# Fitting a minibinder to Thermonema TsaC

A tryptophan on a target helix is the most distinctive residue of this site, with a methionine and several acidic side chains nearby and a strand and loops alongside. The target is the tRNA A37 threonylcarbamoyladenosine synthetase subunit TsaC/SUA5/YrdC from Thermonema, and the binder is a helical protein of 69 residues. All structures and outcomes here come from computation, and no affinity is measured.

Target sequence: MIEIVKKLKAANLCLFPSSLGWWLIADSWKKEGIERLKEIKHTLTQKEWVLHIESIGLLSQYVAEVPDIAWDWMEMNQRPLWMKFEQYHCLPEGVEGNDFWISLSKEENWRKLLNRIGHPVIGILLGDTYVLDDTWDAYLPAMTLPKQRHRPDKVHLLNNGTIQSLEKGS

Starting binder: MRREEYRELVRRFQEFMDRIEEKLREALERGDEDEVYRSEFFYRLIRRRFIRGNFSSDQLDSLVEYYDN

Folding the sequences together gives this model.
Amino acid sequence: MIEIVKKLKAANLCLFPSSLGWWLIADSWKKEGIERLKEIKHTLTQKEWVLHIESIGLLSQYVAEVPDIAWDWMEMNQRPLWMKFEQYHCLPEGVEGNDFWISLSKEENWRKLLNRIGHPVIGILLGDTYVLDDTWDAYLPAMTLPKQRHRPDKVHLLNNGTIQSLEKGS
Amino acid sequence: MRREEYRELVRRFQEFMDRIEEKLREALERGDEDEVYRSEFFYRLIRRRFIRGNFSSDQLDSLVEYYDN
């Protein structure tokens, strides 16, 4: 864990496992890392960014108007959940807003990572397998994927708390 | 909120809760663990918001649409 935090804080990319599969992640405070992640994202079919937060209170830092149902939904949810909002503010430098999701981390290893780094990380989901590209220069930790797999619920909420779109997970 | 509007919201809330319970029973019978989780989650979410008075007709409509699609 300590080495991953050092790499991220030095604006390097890291691979990190979750119940959804492998992630390629960058420190949300490191523009250089985010720009490298964005270049890689454009070479992949996935268009979505996910900001991983440790504390639900951080929603107010990134979402201009948090609908009340979002607090209940994120607090009560026990499976992976990505939430998109109508208006963001103070997005990490270099992040494109159209495909930007926020996820409250509940997996132990993710919570430890976020706690030690002290602020959110941003990532793209690669899946169960990945092809390591030398140009990524990404740090690979000595970790393995969890046995259980999930697909995330994806919820896009409007300011008034109604659902613009929802994709069911598993 | 007018008394008549509140009574209609309560009626729609109860109807939706009954629908969720029916889906839950069906999911349990067929062993659909994902639908069991989802139905139990939405049951708790909707009840919590209704009890707290933080539930509108528009929010109910959008949640019902999710359940129908």

Each variant is compared with the parent sequence, the best design up to that point.

## 1. What does valine do in place of Leu45?

This mutation is predicted to destabilize the complex severely. Leu45, on the binder's second helix, lies against the target's Asp72, Trp73 and Met76. Valine may be too short to span them, though the variant yields no reliable pose to inspect.

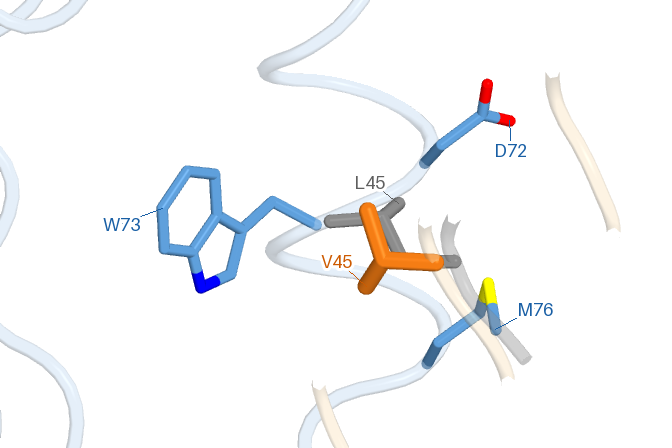
Valine in place of Leu45, overlaid on the parent's pose by Asp72, Trp73 and Met76, with the old side chain gray, the new orange and target residues blue. Only one of the repeated predictions is pictured each time, with dashes for its possible hydrogen bonds; the description keeps to bonds found in a majority of the models.

## 2. How does isoleucine fare in place of Gln59?

It is predicted to stabilize the complex and joins the parent sequence. Gln59, on the third helix, hydrogen-bonds to the backbone of target Asn160 and rests on Gly161. Isoleucine gives up that bond and only grazes those residues, Ile69 and Thr162, while binder Arg49 gains packing on Asp72. A nonpolar group may suit this spot, but such light contacts explain little.

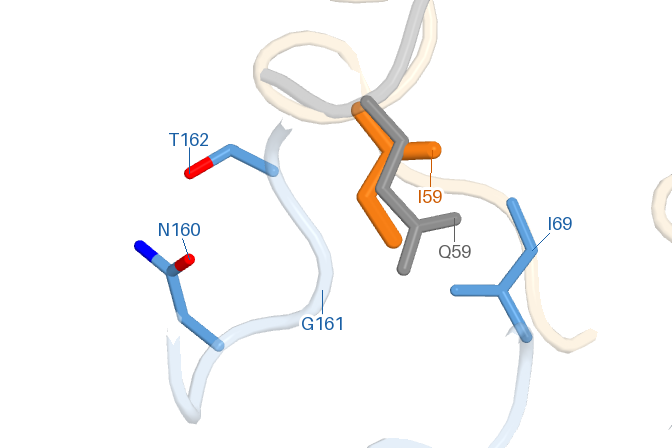
Isoleucine in place of Gln59, with target Ile69, Asn160, Gly161 and Thr162.

## 3. What about isoleucine in place of Phe42?

The complex is predicted to be less stable. Phe42 on the second helix packs against target Trp73, whereas isoleucine makes no lasting contact, probably lacking the ring's reach. Binder Tyr66 also loses its contacts with Gln164 and Ser165.

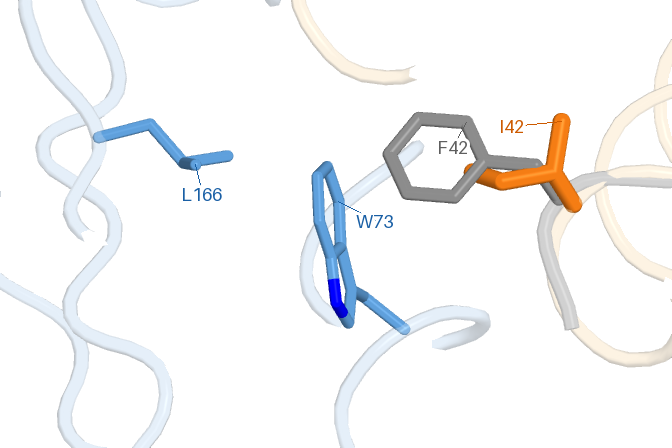
Isoleucine in place of Phe42, with target Trp73 and Leu166.

## 4. What follows from glutamate in place of Arg49?

A large destabilization is predicted. Arg49 on the second helix lies against the target's Asp68, Ile69 and Asp72, forming a salt bridge with the last. With glutamate, the binder docks differently and this position meets Ile163. Repulsion from the two aspartates is a likely cause.

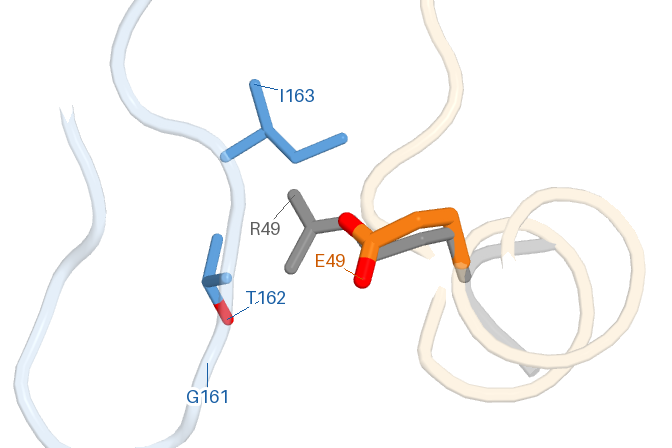
Glutamate in place of Arg49, with the parent overlaid on the new pose by target Gly161, Thr162 and Ile163.

## 5. What if glutamine stands in place of Arg49 and lysine in place of Arg52?

Together they are predicted to stabilize the complex, and both carry forward. Gln49 keeps the contact with target Ile69 and swaps the salt bridge to Asp72 for a hydrogen bond. Lys52, further along the helix, bridges to Asp72 as arginine did. Position 49 apparently needs no positive charge, though neither mutation can be credited alone.

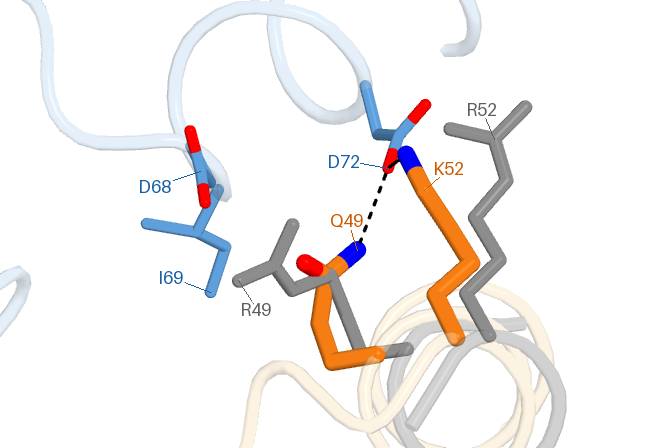
Glutamine in place of Arg49 and lysine in place of Arg52, with target Asp68, Ile69 and Asp72.

## 6. How does leucine do in place of Phe41?

Predicted stability falls sharply. Phe41 on the second helix covers the target's Trp73, Met76 and Asn77. Leucine touches Asp72 and Trp73 in an altered pose, suggesting that the broad ring helps set the binder's position.

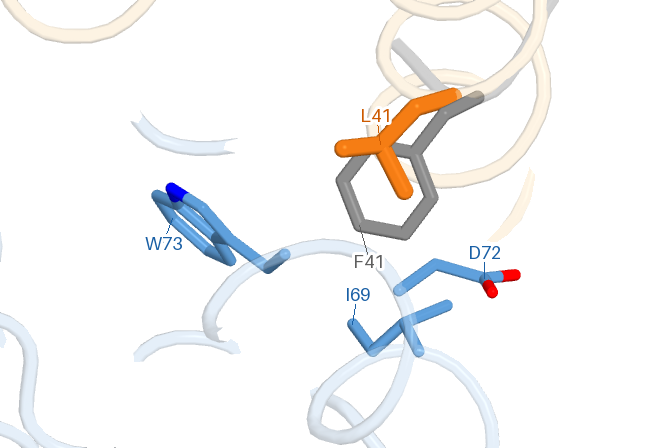
Leucine in place of Phe41, with the parent overlaid on the new pose by target Ile69, Asp72 and Trp73.

## 7. What comes of isoleucine in place of Leu45 with glutamine in place of Asn69?

The pair is predicted to destabilize the complex greatly. Leu45 now touches target Ile69, Asp72, Trp73 and Met76, and isoleucine misses the methionine. At the binder's tail, Asn69 brushes Lys168, while glutamine holds no steady contact. This variant alone cannot separate the two effects.

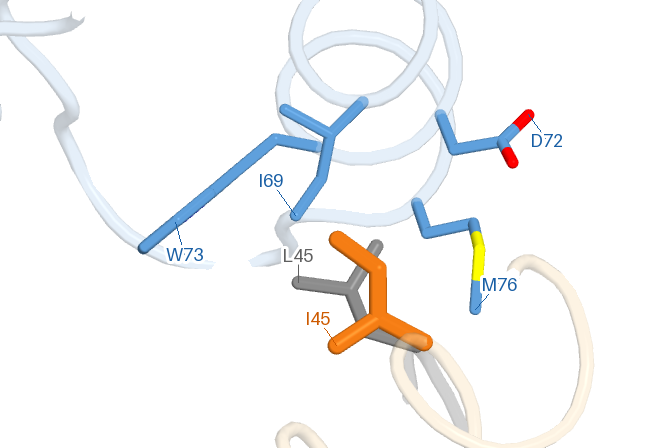
Isoleucine in place of Leu45, with target Ile69, Asp72, Trp73 and Met76.

## 8. And isoleucine in place of Leu45 alone?

It too is predicted to be strongly destabilizing, so it suffices to explain the preceding result. The contact with target Met76 again disappears. Binder Gln49, Lys52 and Asn54 gain polar links to Asp68, but these do not compensate. Isoleucine matches leucine in size, which points to shape: branching next to the backbone probably fits this surface, and the helix, less well.

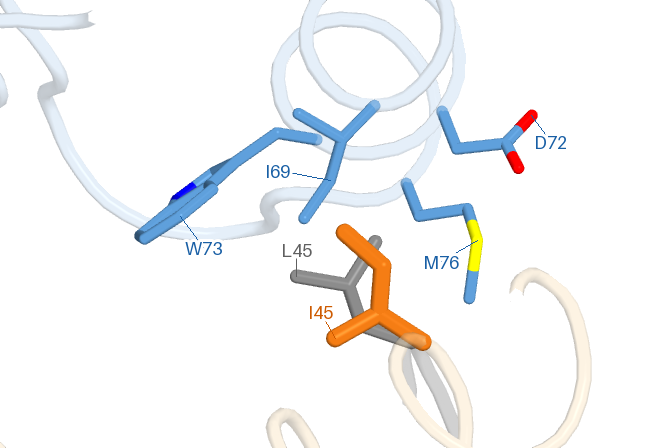
Isoleucine alone in place of Leu45, with target Ile69, Asp72, Trp73 and Met76.

## 9. What does valine in place of Leu45 do in the current parent sequence?

Once more, the prediction is a much less stable complex. This time a pose emerges, with valine touching target Ile69 and Met76 but losing Asp72 and Trp73. Both replacements branch next to the backbone, and each seems to cover only part of leucine's patch.

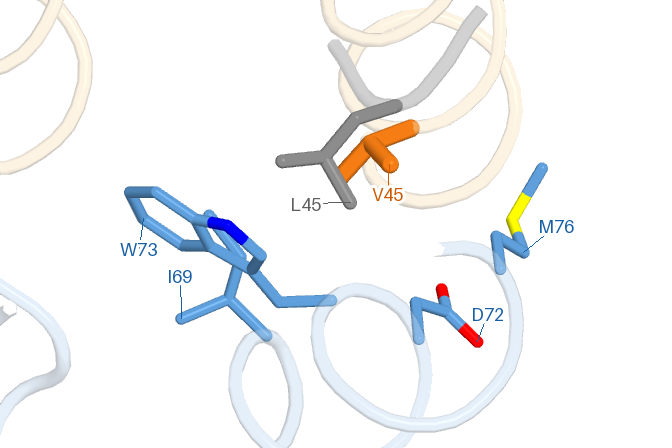
Valine in place of Leu45, with target Ile69, Asp72, Trp73 and Met76.

## 10. What happens with alanine in place of Ile59?

This is predicted to destabilize the complex. Ile59 rests on target Gly161 in the current parent sequence, whereas alanine only skims Gly161 and Thr162. Binder Asp34 and Arg38 also lose contacts with the target's tail. Since isoleucine outperforms both glutamine and alanine, nonpolar bulk appears useful here.

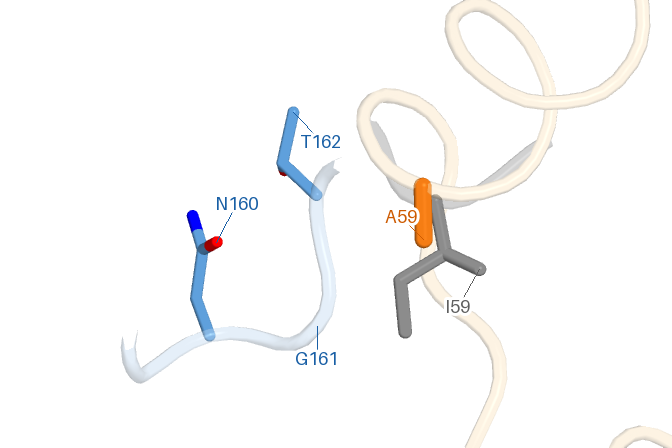
Alanine in place of Ile59, with target Asn160, Gly161 and Thr162.

## 11. How does glutamate fare in place of Tyr37?

The variant is predicted to destabilize the complex substantially. Tyr37, early in the second helix, packs along target Gln78 and Arg79 and hydrogen-bonds to their backbone and to Asn77. Glutamate keeps only Arg79, with which it forms a salt bridge, and binder Arg38 ends up near that same positive charge. The charge pair seems a poor exchange for tyrosine's hold on the loop.

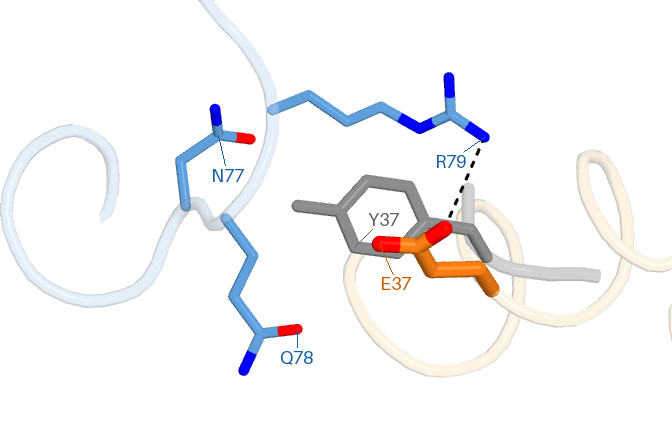
Glutamate in place of Tyr37, with target Asn77, Gln78 and Arg79.

## 12. What about leucine in place of Tyr37?

Here the model predicts a steep loss of stability. Leucine retains none of tyrosine's contacts, and binder Leu63 slips off target Ile163. Taken with glutamate, this suggests that the loop calls for both the ring's reach and its hydrogen-bonding hydroxyl.

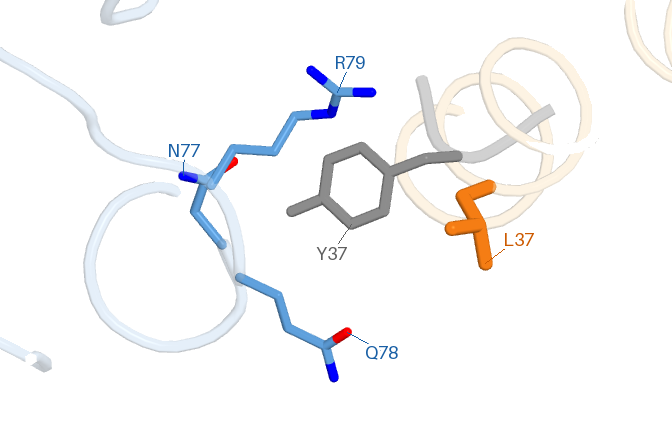
Leucine in place of Tyr37, with target Asn77, Gln78 and Arg79.

## 13. What does methionine do in place of Asn54?

The mutation is predicted to stabilize the complex and enters the parent sequence. In the loop after the second helix, both residues lie against target Asp68. With methionine, binder Gln49 gains a hydrogen bond and Lys52 a salt bridge to that aspartate, and Ile59 settles onto Thr162. The flexible side chain may seat this region better. Similar links to Asp68 arose with Ile45, however, so they do not guarantee a gain.

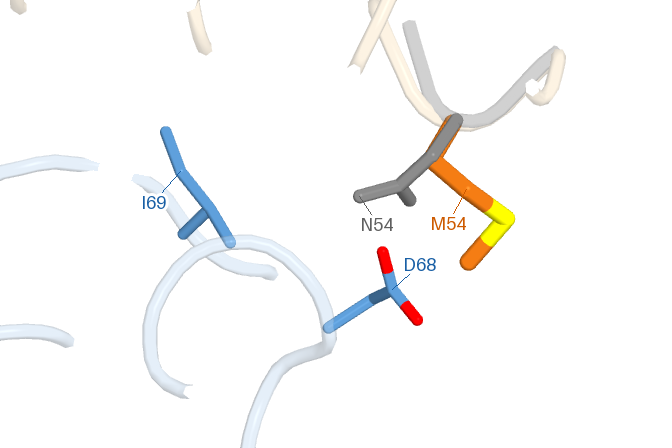
Methionine in place of Asn54, with target Asp68 and Ile69.

## 14. What follows from arginine in place of Tyr66?

Modelling points to a greatly destabilized complex. Tyr66 on the third helix stretches along the target from Ile163 to Leu166 and hydrogen-bonds to the backbone of Gln164. Arginine gives no dependable pose, perhaps because a flexible, charged chain cannot replace a flat ring on this partly hydrophobic strand.

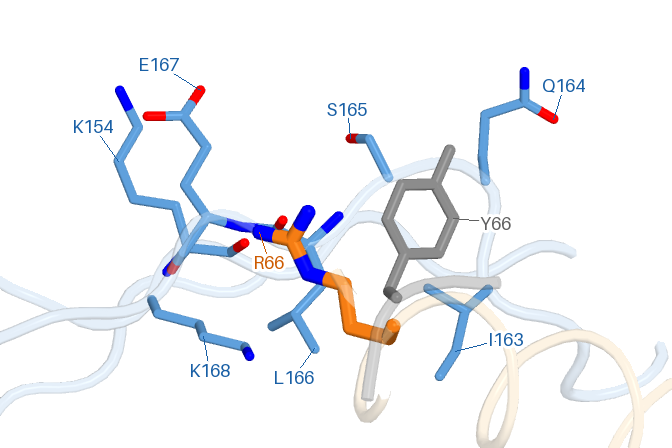
Arginine in place of Tyr66, overlaid on the parent's pose by target Lys154 and the stretch from Ile163 to Lys168.

## 15. What happens with asparagine in place of Gln14?

It is predicted to destabilize the complex heavily. Neither residue, on the first helix, makes steady contact with the target, yet the pose changes. The contacts offer no explanation, though asparagine's weaker preference for helices might disturb the binder's fold.

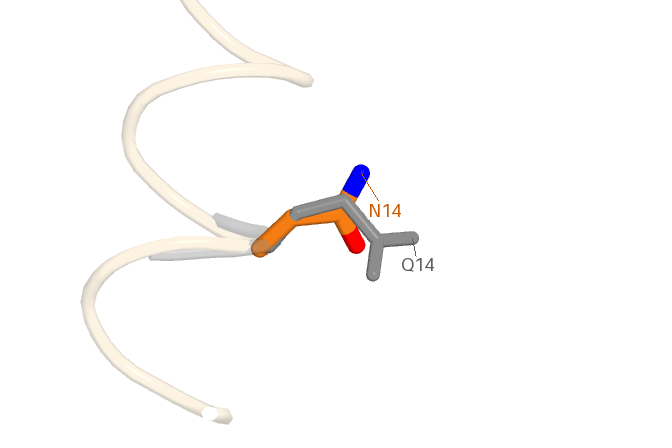
Asparagine in place of Gln14, with the parent overlaid on the new pose and no target residue near enough to draw.

## 16. How does leucine in place of Phe41 fare in the current parent sequence?

A major drop in stability is again predicted. Leucine reaches target Asp72, Trp73 and Met76 but loses phenylalanine's contact with Asn77, and the binder shifts. The same result in two backgrounds strengthens the case for an aromatic ring.

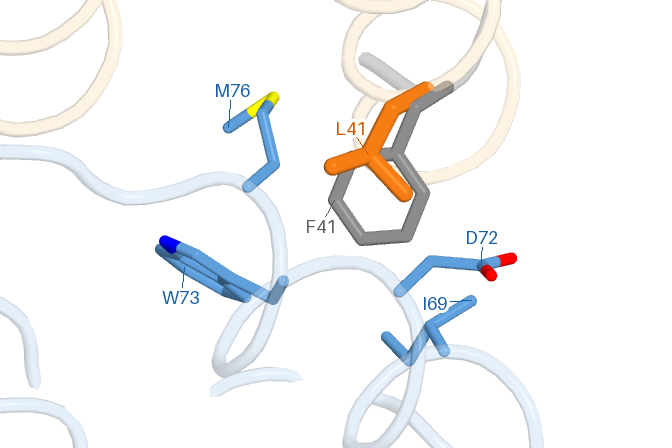
Leucine in place of Phe41, with the parent overlaid on the new pose by target Ile69, Asp72, Trp73 and Met76.

## 17. What if arginine stands in place of Tyr66 and glutamine in place of Asn69?

The combination is predicted to leave the complex far less stable. In the parent sequence, Tyr66 lines the target strand and Asn69 makes a backbone hydrogen bond to Lys168. The variant has no trustworthy pose, as with Arg66 alone, so losing the tyrosine is probably responsible.

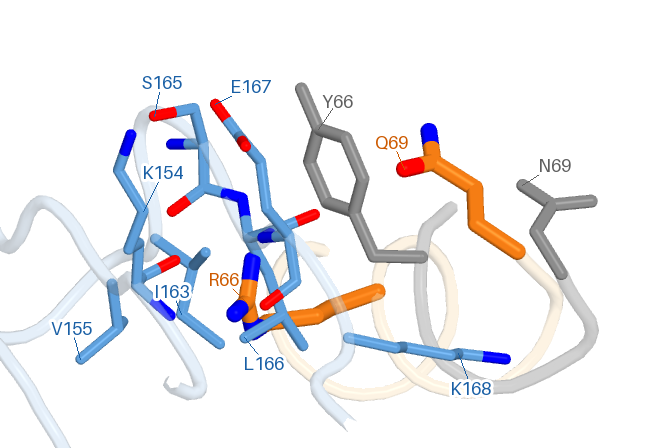
Arginine in place of Tyr66 and glutamine in place of Asn69, overlaid on the parent's pose near target Ile163, Leu166 and Lys168.

## 18. And glutamine in place of Asn69 alone?

Predicted stability is essentially unchanged, and the parent sequence keeps asparagine. Both residues bond to target Lys168 through their backbone, which likely explains why the side chain matters little.

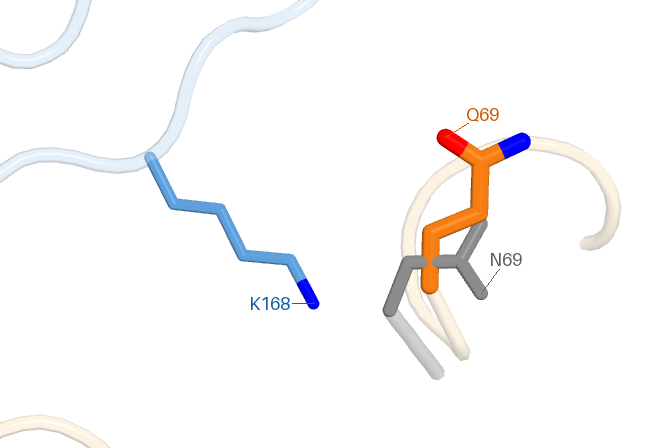
Glutamine in place of Asn69, with target Lys168.

## Which design comes out best?

Variant 13 does, carrying Gln49, Lys52, Met54 and Ile59. Its modelled interface is confident, and it is predicted to form a far more stable complex than the starting binder.

Final binder: MRREEYRELVRRFQEFMDRIEEKLREALERGDEDEVYRSEFFYRLIRRQFIKGMFSSDILDSLVEYYDN

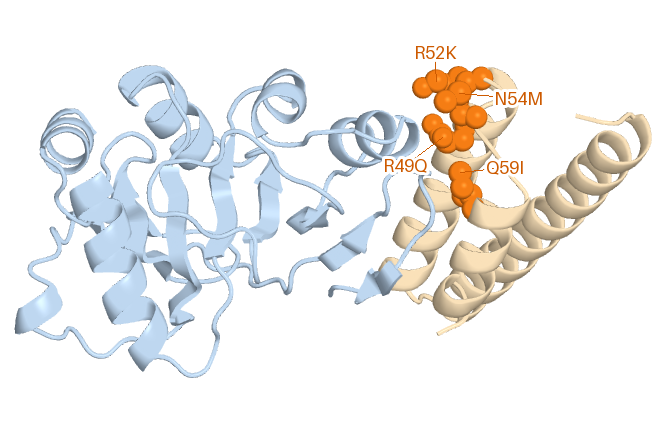
The final complex, with the target pale blue, the binder pale orange and the side chains that differ from the start as orange spheres.

## What does this target want from a binder?

The predictions favor a hydrophobic center around the target's Trp73 and Met76, supplied by binder Phe41, Phe42 and Leu45. Two tyrosines flank it, each combining packing with hydrogen bonds: Tyr37 on the loop from Asn77 to Arg79, and Tyr66 on the strand near Gln164.

Toward the target's acidic Asp68 and Asp72, they favor hydrogen-bond donors and positive charges, as in the pairing of Gln49 with Lys52. Sizable nonpolar side chains do well at the edge, with methionine at binder position 54 and isoleucine at 59. Position 69 accepts either amide.

The predictions argue against trading the interface's aromatic rings for aliphatic or charged groups, placing valine or isoleucine at 45, or putting a negative charge at 49. They also favor keeping Gln14 over asparagine, even though it makes no steady contact with the target.